# Fitting a nanobody to a putative pterin-4-alpha-carbinolamine dehydratase

The chemical problem at this site is that nonpolar patches sit among charged and polar side chains, on helices bordered by loops. A binder has to cover the greasy parts without stranding polar groups that water would otherwise satisfy. The target is a putative pterin-4-alpha-carbinolamine dehydratase from Capsulimonas corticalis, and the binder is a nanobody. All structures and binding outcomes here come from computer prediction, with nothing measured at the bench.

Target sequence: MISDRENLGMMISTVSFDAIKEGDSRMRYPTLTEAEIEEHLQRVPMWTRDGNMLVRTFQFKDFIQALQFVNQAAETAESINHHPDIDIRYNKVTFRLTTHDSGGLTIHDFELAAASDDFADTILG

Starting nanobody: QVQLQESGGGLVQPGGSLRLSCIASGRTFSTFRFGWFRQVPGKERTFVSGISYRWPFTYYVNSVKGRFTISRDRAKNTVYLQMNSLKPEDTAVYYCAALLYNRRNYYWGQGTQVTVSS

Co-folded model of the target and the binder:
Amino acid sequence: MISDRENLGMMISTVSFDAIKEGDSRMRYPTLTEAEIEEHLQRVPMWTRDGNMLVRTFQFKDFIQALQFVNQAAETAESINHHPDIDIRYNKVTFRLTTHDSGGLTIHDFELAAASDDFADTILG
Amino acid sequence: QVQLQESGGGLVQPGGSLRLSCIASGRTFSTFRFGWFRQVPGKERTFVSGISYRWPFTYYVNSVKGRFTISRDRAKNTVYLQMNSLKPEDTAVYYCAALLYNRRNYYWGQGTQVTVSS
Repeated sequence: MISDRENLGMMISTVSFDAIKEGDSRMRYPTLTEAEIEEHLQRVPMWTRDGNMLVRTFQFKDFIQALQFVNQAAETAESINHHPDIDIRYNKVTFRLTTHDSGGLTIHDFELAAASDDFADTILG
Repeated sequence: QVQLQESGGGLVQPGGSLRLSCIASGRTFSTFRFGWFRQVPGKERTFVSGISYRWPFTYYVNSVKGRFTISRDRAKNTVYLQMNSLKPEDTAVYYCAALLYNRRNYYWGQGTQVTVSS
């Protein structure tokens, strides 16, 4: 009976945590309105809007810095389960952000855009 | 680890206001996002509002837009939910939640009851 109570407590905690994951449909954010997008774009002024995507090309000193940037952004992308489309051309890296499951831009796209700007700033010094 | 403690719940009449507070302690500098969720007995916990820790991005479900305002005071490690124009359907237990870097699940507080009734 004691082990059953311990198992039940673990089950309750596990279900609670699993039911509210980032990718769970109960956690899925709807797309932002046009007014919300315009407001948030002012917070990431180096990014441009291309339809339902945010786009920025970063330029680094060399290929090693470009890869360092991509790897740092990848760690954040994995931790929040939200990933950019990435194009690497030598020292230039183009990120394209959208929330495919929602069919447009969400807060996740702006968060990753801002985080990526911070990573680039740190690398470029 | 992050520990979260909510306060500010209570009984209020329709049209009234409450301000919920959530004090975070522990490894708060690893926090990526804070959120408020609510739960009615017998139903699933649902998202209400969220705020990015480092950036000023906020988000609200449609049913609370224009009535609720999320904010934070990083110096005090506190997240607030200002709830105005409260309705009976806002009655629930409200949970503060934190998403940390490299964690896919939220850490939760114990909840604070909000009751909107005449």

Numbering runs sequentially along each chain, without an antibody scheme. Each mutant is built on the working design, the best so far, and compared with it.

## The CDR loops against the helices

The first mutant combines F57Y, Y59F and Y106F. The binder's Phe57 lies against the target's His40, Arg43, Ile107, Phe110, Glu111 and Ala114. Binder Tyr59 rests on target Pro30 and Ile107, while binder Tyr106 only grazes target Phe17 and Tyr29. Predicted affinity is lower, and no reliable pose emerges. A new hydroxyl may fit poorly in the crowded surroundings of position 57, but the three changes cannot be separated.

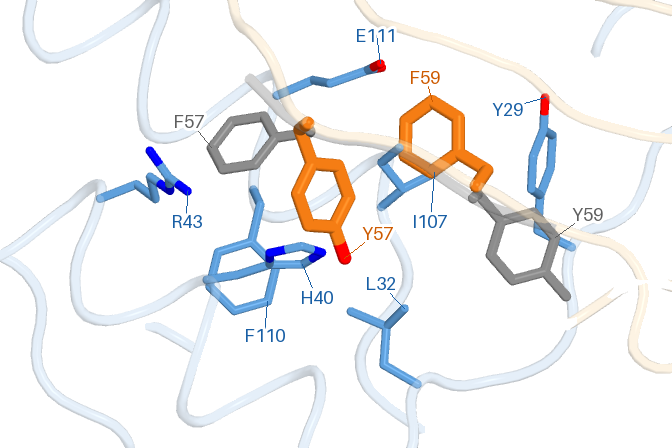
F57Y and Y59F laid onto the earlier pose near target Tyr29, His40 and Ile107, with old side chains gray, new ones orange and target residues blue. Throughout, dashed lines are the polar contacts of just the one model drawn; the discussion ignores those that don't recur across predictions.

R33Y replaces a CDR1 arginine that hydrogen-bonds to target His108 and forms a salt bridge with Glu111. Computed binding goes down, and the nanobody's placement becomes uncertain. A rigid ring may suit this polar spot less well than a flexible side chain.

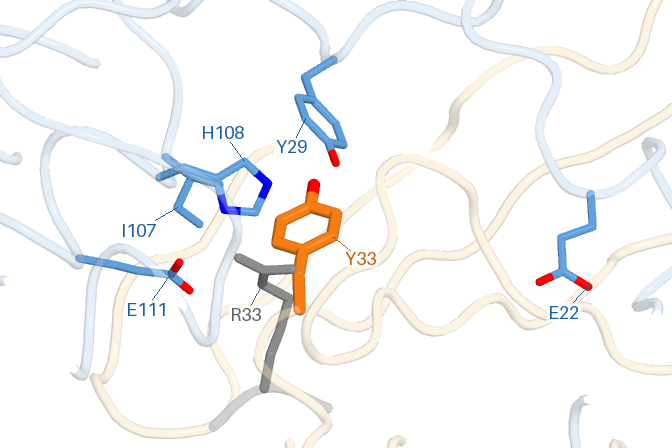
R33Y near target Tyr29, His108 and Glu111.

R54K and W55Y come together in CDR2. Arg54 forms a salt bridge with target Asp118, and Trp55 hydrogen-bonds to that aspartate while covering Ala114 and Ala115. The pair is favored by the calculation and enters the working design. In a shifted pose, Lys54 keeps the salt bridge, and Tyr55 keeps the hydrogen bond and alanine contacts while also leaning on Asp118. The backbone of binder Asn102 gains a hydrogen bond to target Ser79. The smaller ring may seat the loop better, though the lysine could equally contribute.

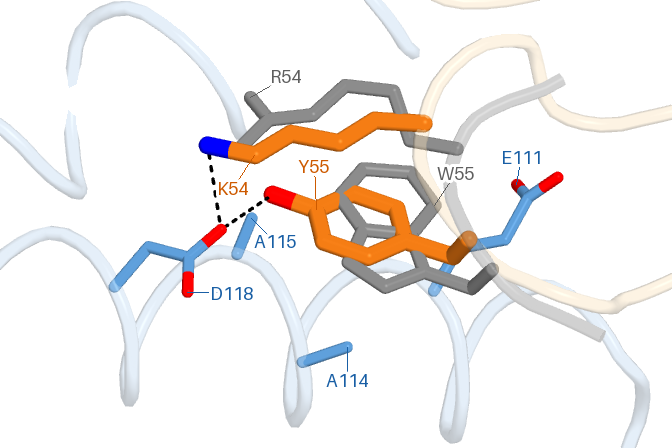
W55Y and R54K beside target Ala114, Ala115 and Asp118.

## CDR1 and the rim of the site

F32R puts a charge in place of the CDR1 ring that sits on target Thr76, Ile80 and Glu111. Predicted binding is weaker, with no dependable pose. Any attraction to Glu111 apparently fails to repay the loss of nonpolar packing on Ile80.

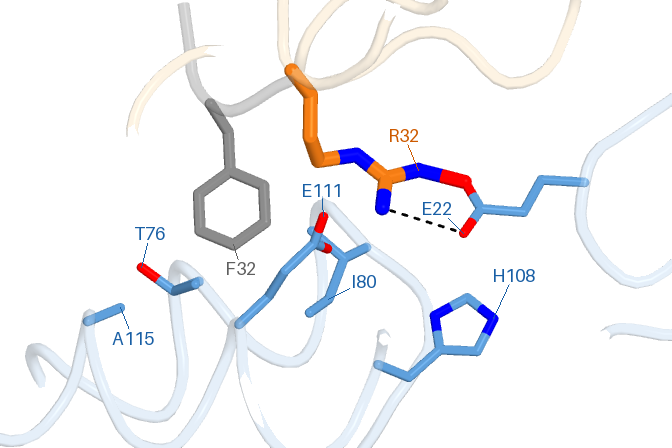
F32R among target Thr76, Ile80 and Glu111.

Next come Y55M, R103Y and R104F. Tyr55 covers target Ala114 and Ala115 and bonds to Asp118, the Arg103 backbone bonds to target Ser79, and Arg104 pairs with target Glu78. Computed binding goes down sharply, and the complex cannot be placed with confidence. Methionine cannot replace the hydroxyl, nor phenylalanine the charge, so lost polar partners are a plausible cause.

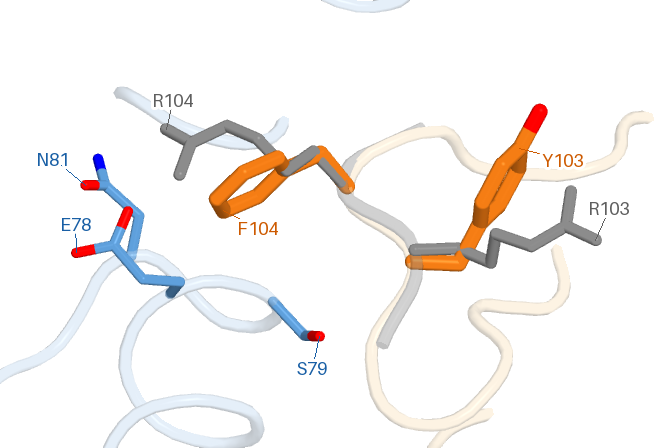
R104F and R103Y laid onto the earlier pose near target Glu78, Ser79 and Asn81.

F32I keeps the side chain over target Thr76, Ile80 and Glu111 nonpolar but changes its shape. Predicted affinity is much lower, and the pose is unresolved. Being greasy seems insufficient here: isoleucine branches close to the backbone and lacks the ring's reach and flat face.

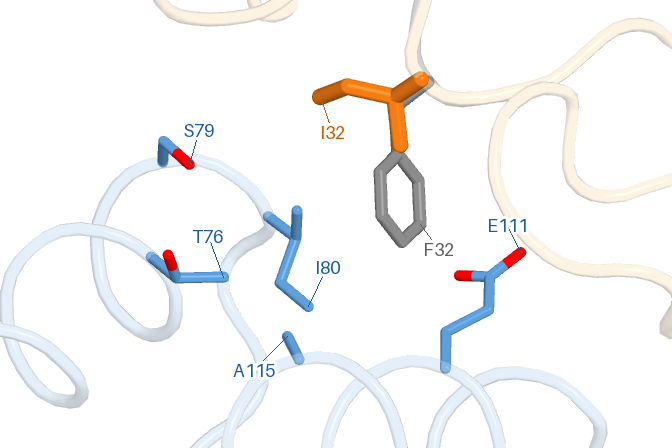
F32I near target Thr76, Ile80 and Glu111.

F32T, Y59L and N102Y touch all three CDRs. Phe32 contacts the same target patch, and Tyr59 now lies on target Tyr29 and Ile107 and bonds to Glu111. Asn102 meets target Glu75 and bonds through its backbone to Ser79. The set is strongly disfavored by the calculation, leaving no trustworthy pose. Removing two packed rings could explain it, although no one change can be blamed.

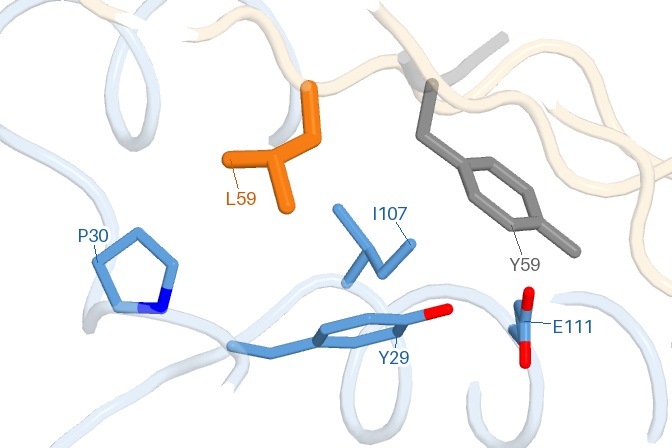
Y59L near target Tyr29, Pro30, Ile107 and Glu111.

Y55L with R104F removes the tyrosine bonded to target Asp118 and the arginine paired with target Glu78. This mutant is predicted to impair binding severely and has no settled orientation. Arg103 is intact this time, so changing it is not required for such a drop. Both acids lose side-chain partners, and which loss matters more remains open.

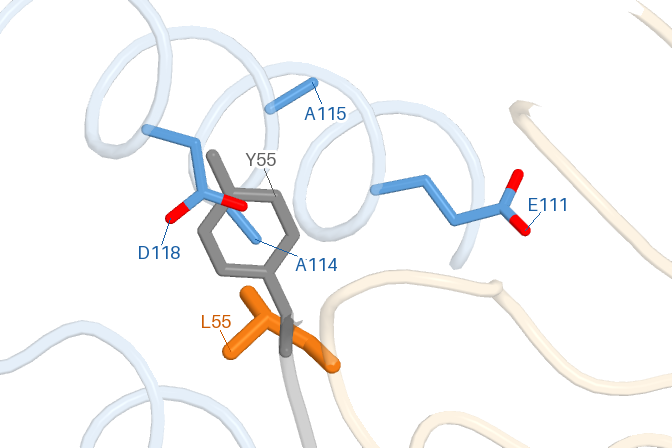
Y55L beside target Ala114, Ala115 and Asp118.

F32H offers target Thr76, Ile80 and Glu111 a different aromatic ring in place of phenylalanine. Predicted binding is far weaker, again without a clear pose. Histidine is smaller and more polar, which probably makes it a poor cover for Ile80.

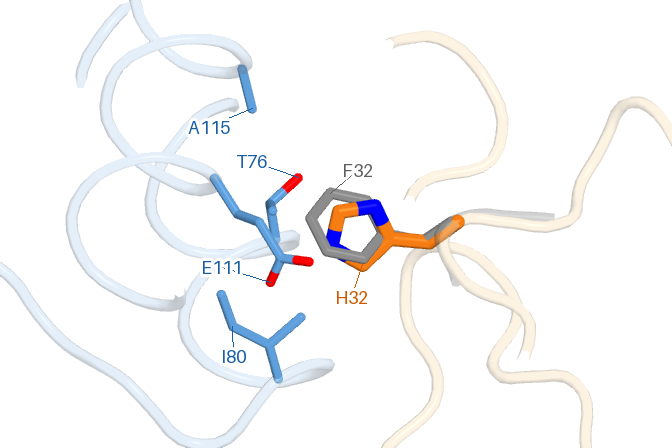
F32H laid onto the earlier pose near target Thr76, Ile80 and Glu111.

L100R alters a CDR3 leucine that only brushes target Ser79. Computed binding goes down, and the docking becomes uncertain. So faint a contact does not explain the result; the leucine may help shape its own loop.

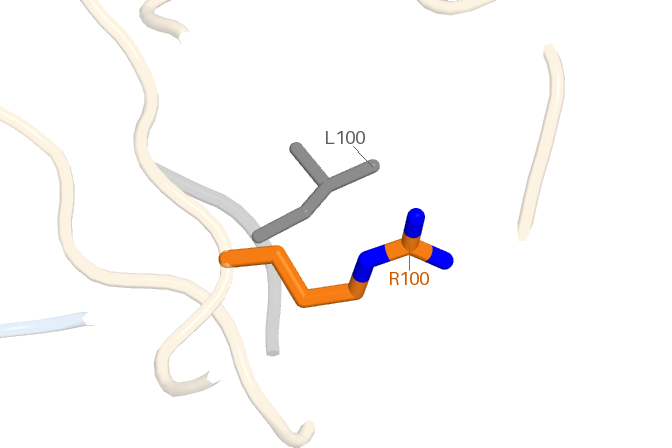
L100R laid onto the earlier pose, with no target residue close enough to draw.

## Around the target's Tyr29 and His108

T31I, R33E and L99R arrive as a group. Thr31 has no consistent target contact, Arg33 engages target His108 and Glu111, and Leu99 lies against target Ile80. Predicted affinity is higher, and all three changes carry forward.

The pose shifts. Ile31 still has no regular partner, but Glu33 hydrogen-bonds to target Tyr29 and His108 despite the like charge of Glu111 nearby. Arg99 bonds to His108 and the Ile80 backbone. Binder Thr58 gains a backbone bond to target His40, and binder Ser52 and Tyr59 add packing. The Lys54 salt bridge, the Asn102 bond to Ser79 and the Phe32 contact with Glu111 disappear. The new polar network may outweigh those losses, though no change is isolated. Evidently a positive charge at position 33 is not essential.

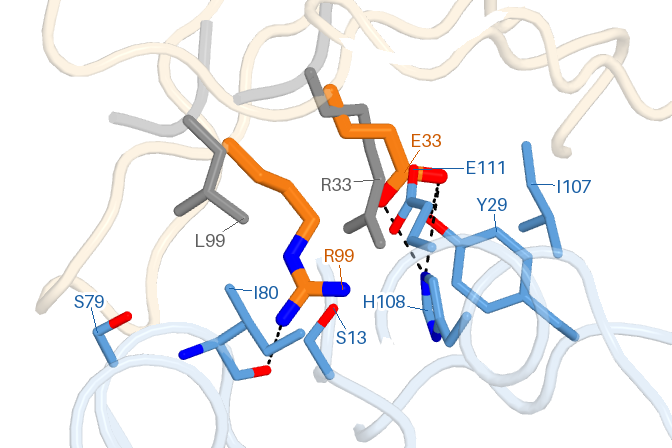
R33E and L99R near target Tyr29, Ile80, His108 and Glu111.

T28I changes a CDR1 threonine with no lasting hold on the target. Predicted affinity is essentially unchanged, so the working design keeps threonine. Isoleucine finds no partner either, which likely explains the indifference. Farther off, binder Lys65 picks up packing on target Glu36.

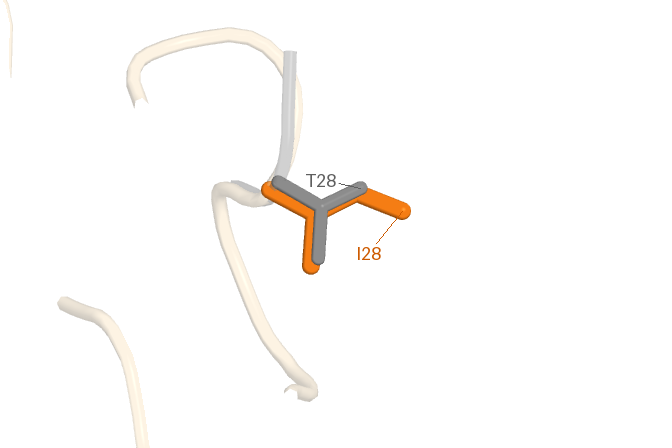
T28I, with no target residue close enough to draw.

Y106W enlarges a CDR3 residue that at this stage hydrogen-bonds to target Tyr29. Computed binding goes up substantially, and tryptophan joins the working design. Trp106 packs against Tyr29 instead of bonding to it, and its broad ring probably covers that tyrosine better. Binder Glu33 also loses its close approach to target Glu111, which may ease repulsion, while binder Ser52 stops packing there.

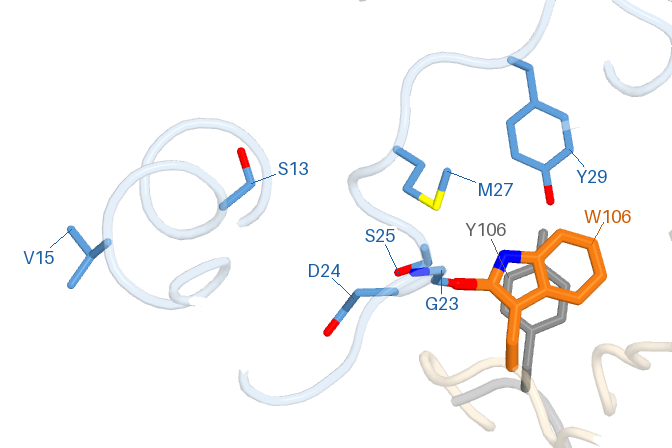
Y106W beside target Val15, Met27 and Tyr29.

## CDR2 and the neighboring Ile80 patch

K54L replaces a lysine that now only skims target Glu111 and Asp118. The change is disfavored by the calculation. Leu54 does pack on target Ile80 and Glu111 and makes a backbone bond to Glu111, but the pose moves. Binder Tyr59 and Arg99 lose contacts with target Tyr29, and binder Tyr101 comes off Ile80. The local gain seems to cost more elsewhere.

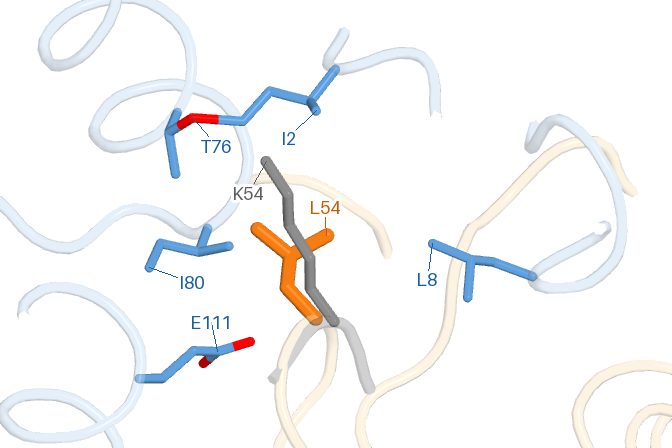
K54L near target Ile80 and Glu111, with the old binder laid onto the new pose.

Y59F, this time alone, removes the hydroxyl from a ring resting on target Tyr29, Pro30 and Ile107. It is predicted to improve binding and is kept. Phe59 holds the same contacts, suggesting that this largely nonpolar patch has little use for the hydroxyl. Binder Phe32 and Glu33 gain packing on target His108, and the binder's Tyr60 backbone bonds to target Glu36, while Arg99 loses its bond to Tyr29. The same change was part of the disfavored first mutant, so companions and background can hide a useful substitution.

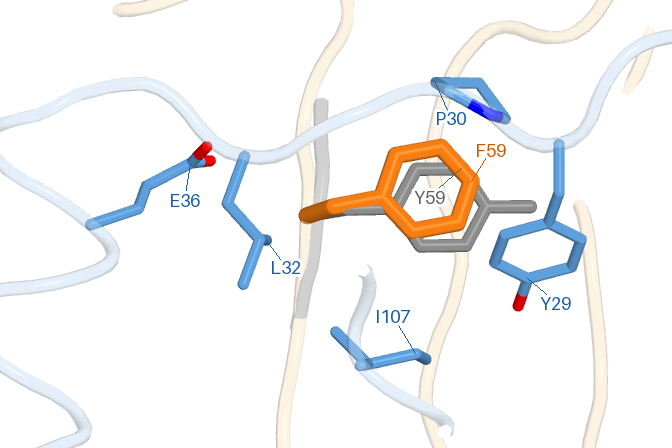
Y59F against target Tyr29, Pro30 and Ile107.

F57Y with F59H makes both rings more polar. Phe57 sits among target His40, Arg43, Ile107, Phe110, Glu111 and Ala114, and Phe59 covers Tyr29, Pro30 and Ile107. Predicted binding is much weaker, and no convincing pose remains. Burying polar atoms at either spot could be responsible.

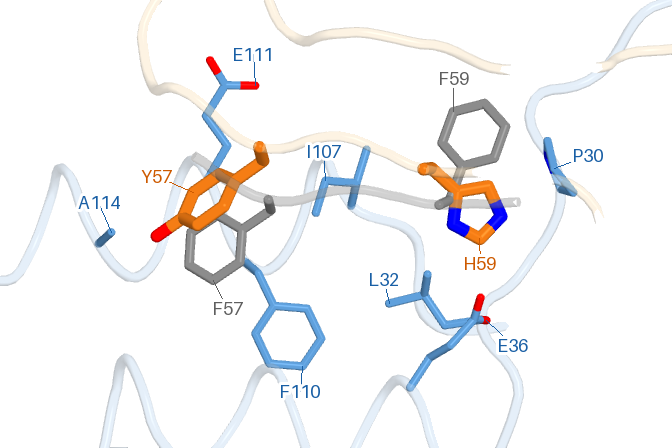
F57Y and F59H near target Pro30, Ile107 and Phe110.

K54G, F57L and R99P form another set. Lys54 hardly reaches target Glu111, Phe57 fills its site around target Phe110, and Arg99 bonds to the target's Ile80 backbone. Computed binding goes down steeply, with no reliable placement. Leucine offers less surface, proline cannot make arginine's bond, and both glycine and proline can disturb a loop, so several causes are plausible.

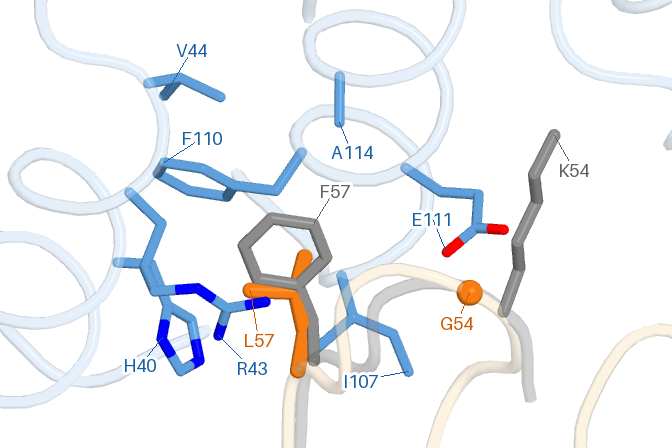
F57L and K54G laid onto the earlier pose near target His40, Arg43 and Phe110.

F32L swaps out the ring now resting on target Ile80 and His108. Predicted affinity is lower, and phenylalanine stays. The pose remains defined, with Leu32 touching Ile80 but missing His108. Binder Tyr55 and Pro56 lose backbone bonds to target Arg43, and Tyr55 loses its bond to the Ala115 backbone, despite new packing by binder Pro56 and Trp108. Leucine seems unable to span the patch as the ring does.

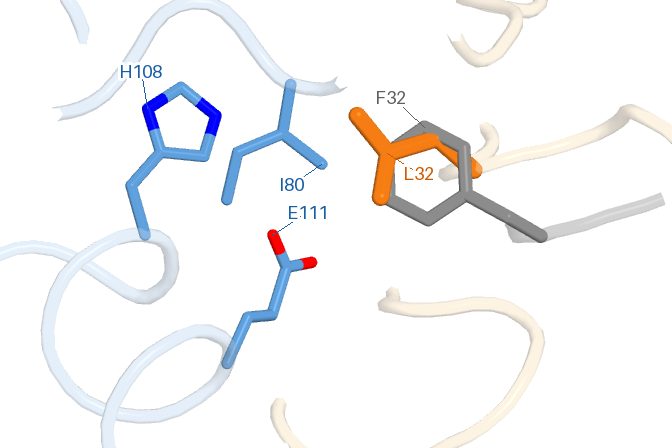
F32L near target Ile80, His108 and Glu111.

## What this target wants

The best design carries T31I, R33E, R54K, W55Y, Y59F, L99R and Y106W. Its modelled interface is confident, and its predicted binding is far stronger than that of the starting nanobody.

Final sequence: QVQLQESGGGLVQPGGSLRLSCIASGRTFSIFEFGWFRQVPGKERTFVSGISYKYPFTFYVNSVKGRFTISRDRAKNTVYLQMNSLKPEDTAVYYCAARLYNRRNWYWGQGTQVTVSS

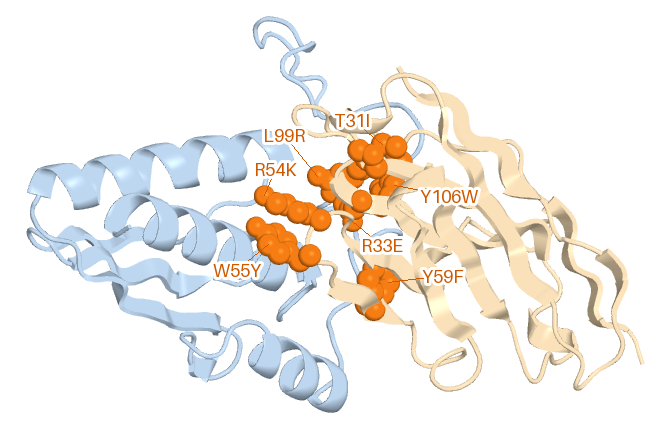
The final complex, with the target pale blue, the binder pale orange and side chains that differ from the start as orange spheres.

The predictions favor an aromatic core on the binder: Phe32 on target Ile80 and His108, Phe57 in the site around Phe110, Phe59 on Pro30 and Ile107, and Trp106 on Tyr29. The evidence is most direct at positions 32, 59 and 106, each tested alone, whereas position 57 changes only alongside others.

Around that core, they favor polar groups with specific partners. Binder Tyr55 covers target Ala114 and Ala115 and bonds to Asp118, Glu33 bonds to target Tyr29 and His108, Arg99 reaches the Ile80 backbone, and Arg104 meets target Asn81. Support for these comes from combined changes.

The calculations argue against polar or aliphatic replacements for Phe32, tyrosine at position 33, leucine at 54 and arginine at 100. Combinations that alter Phe57, or make both positions 55 and 104 nonpolar, are also disfavored. Avoid adding a local contact that pulls the binder off its existing ones, particularly around the target's Tyr29 and Ile80.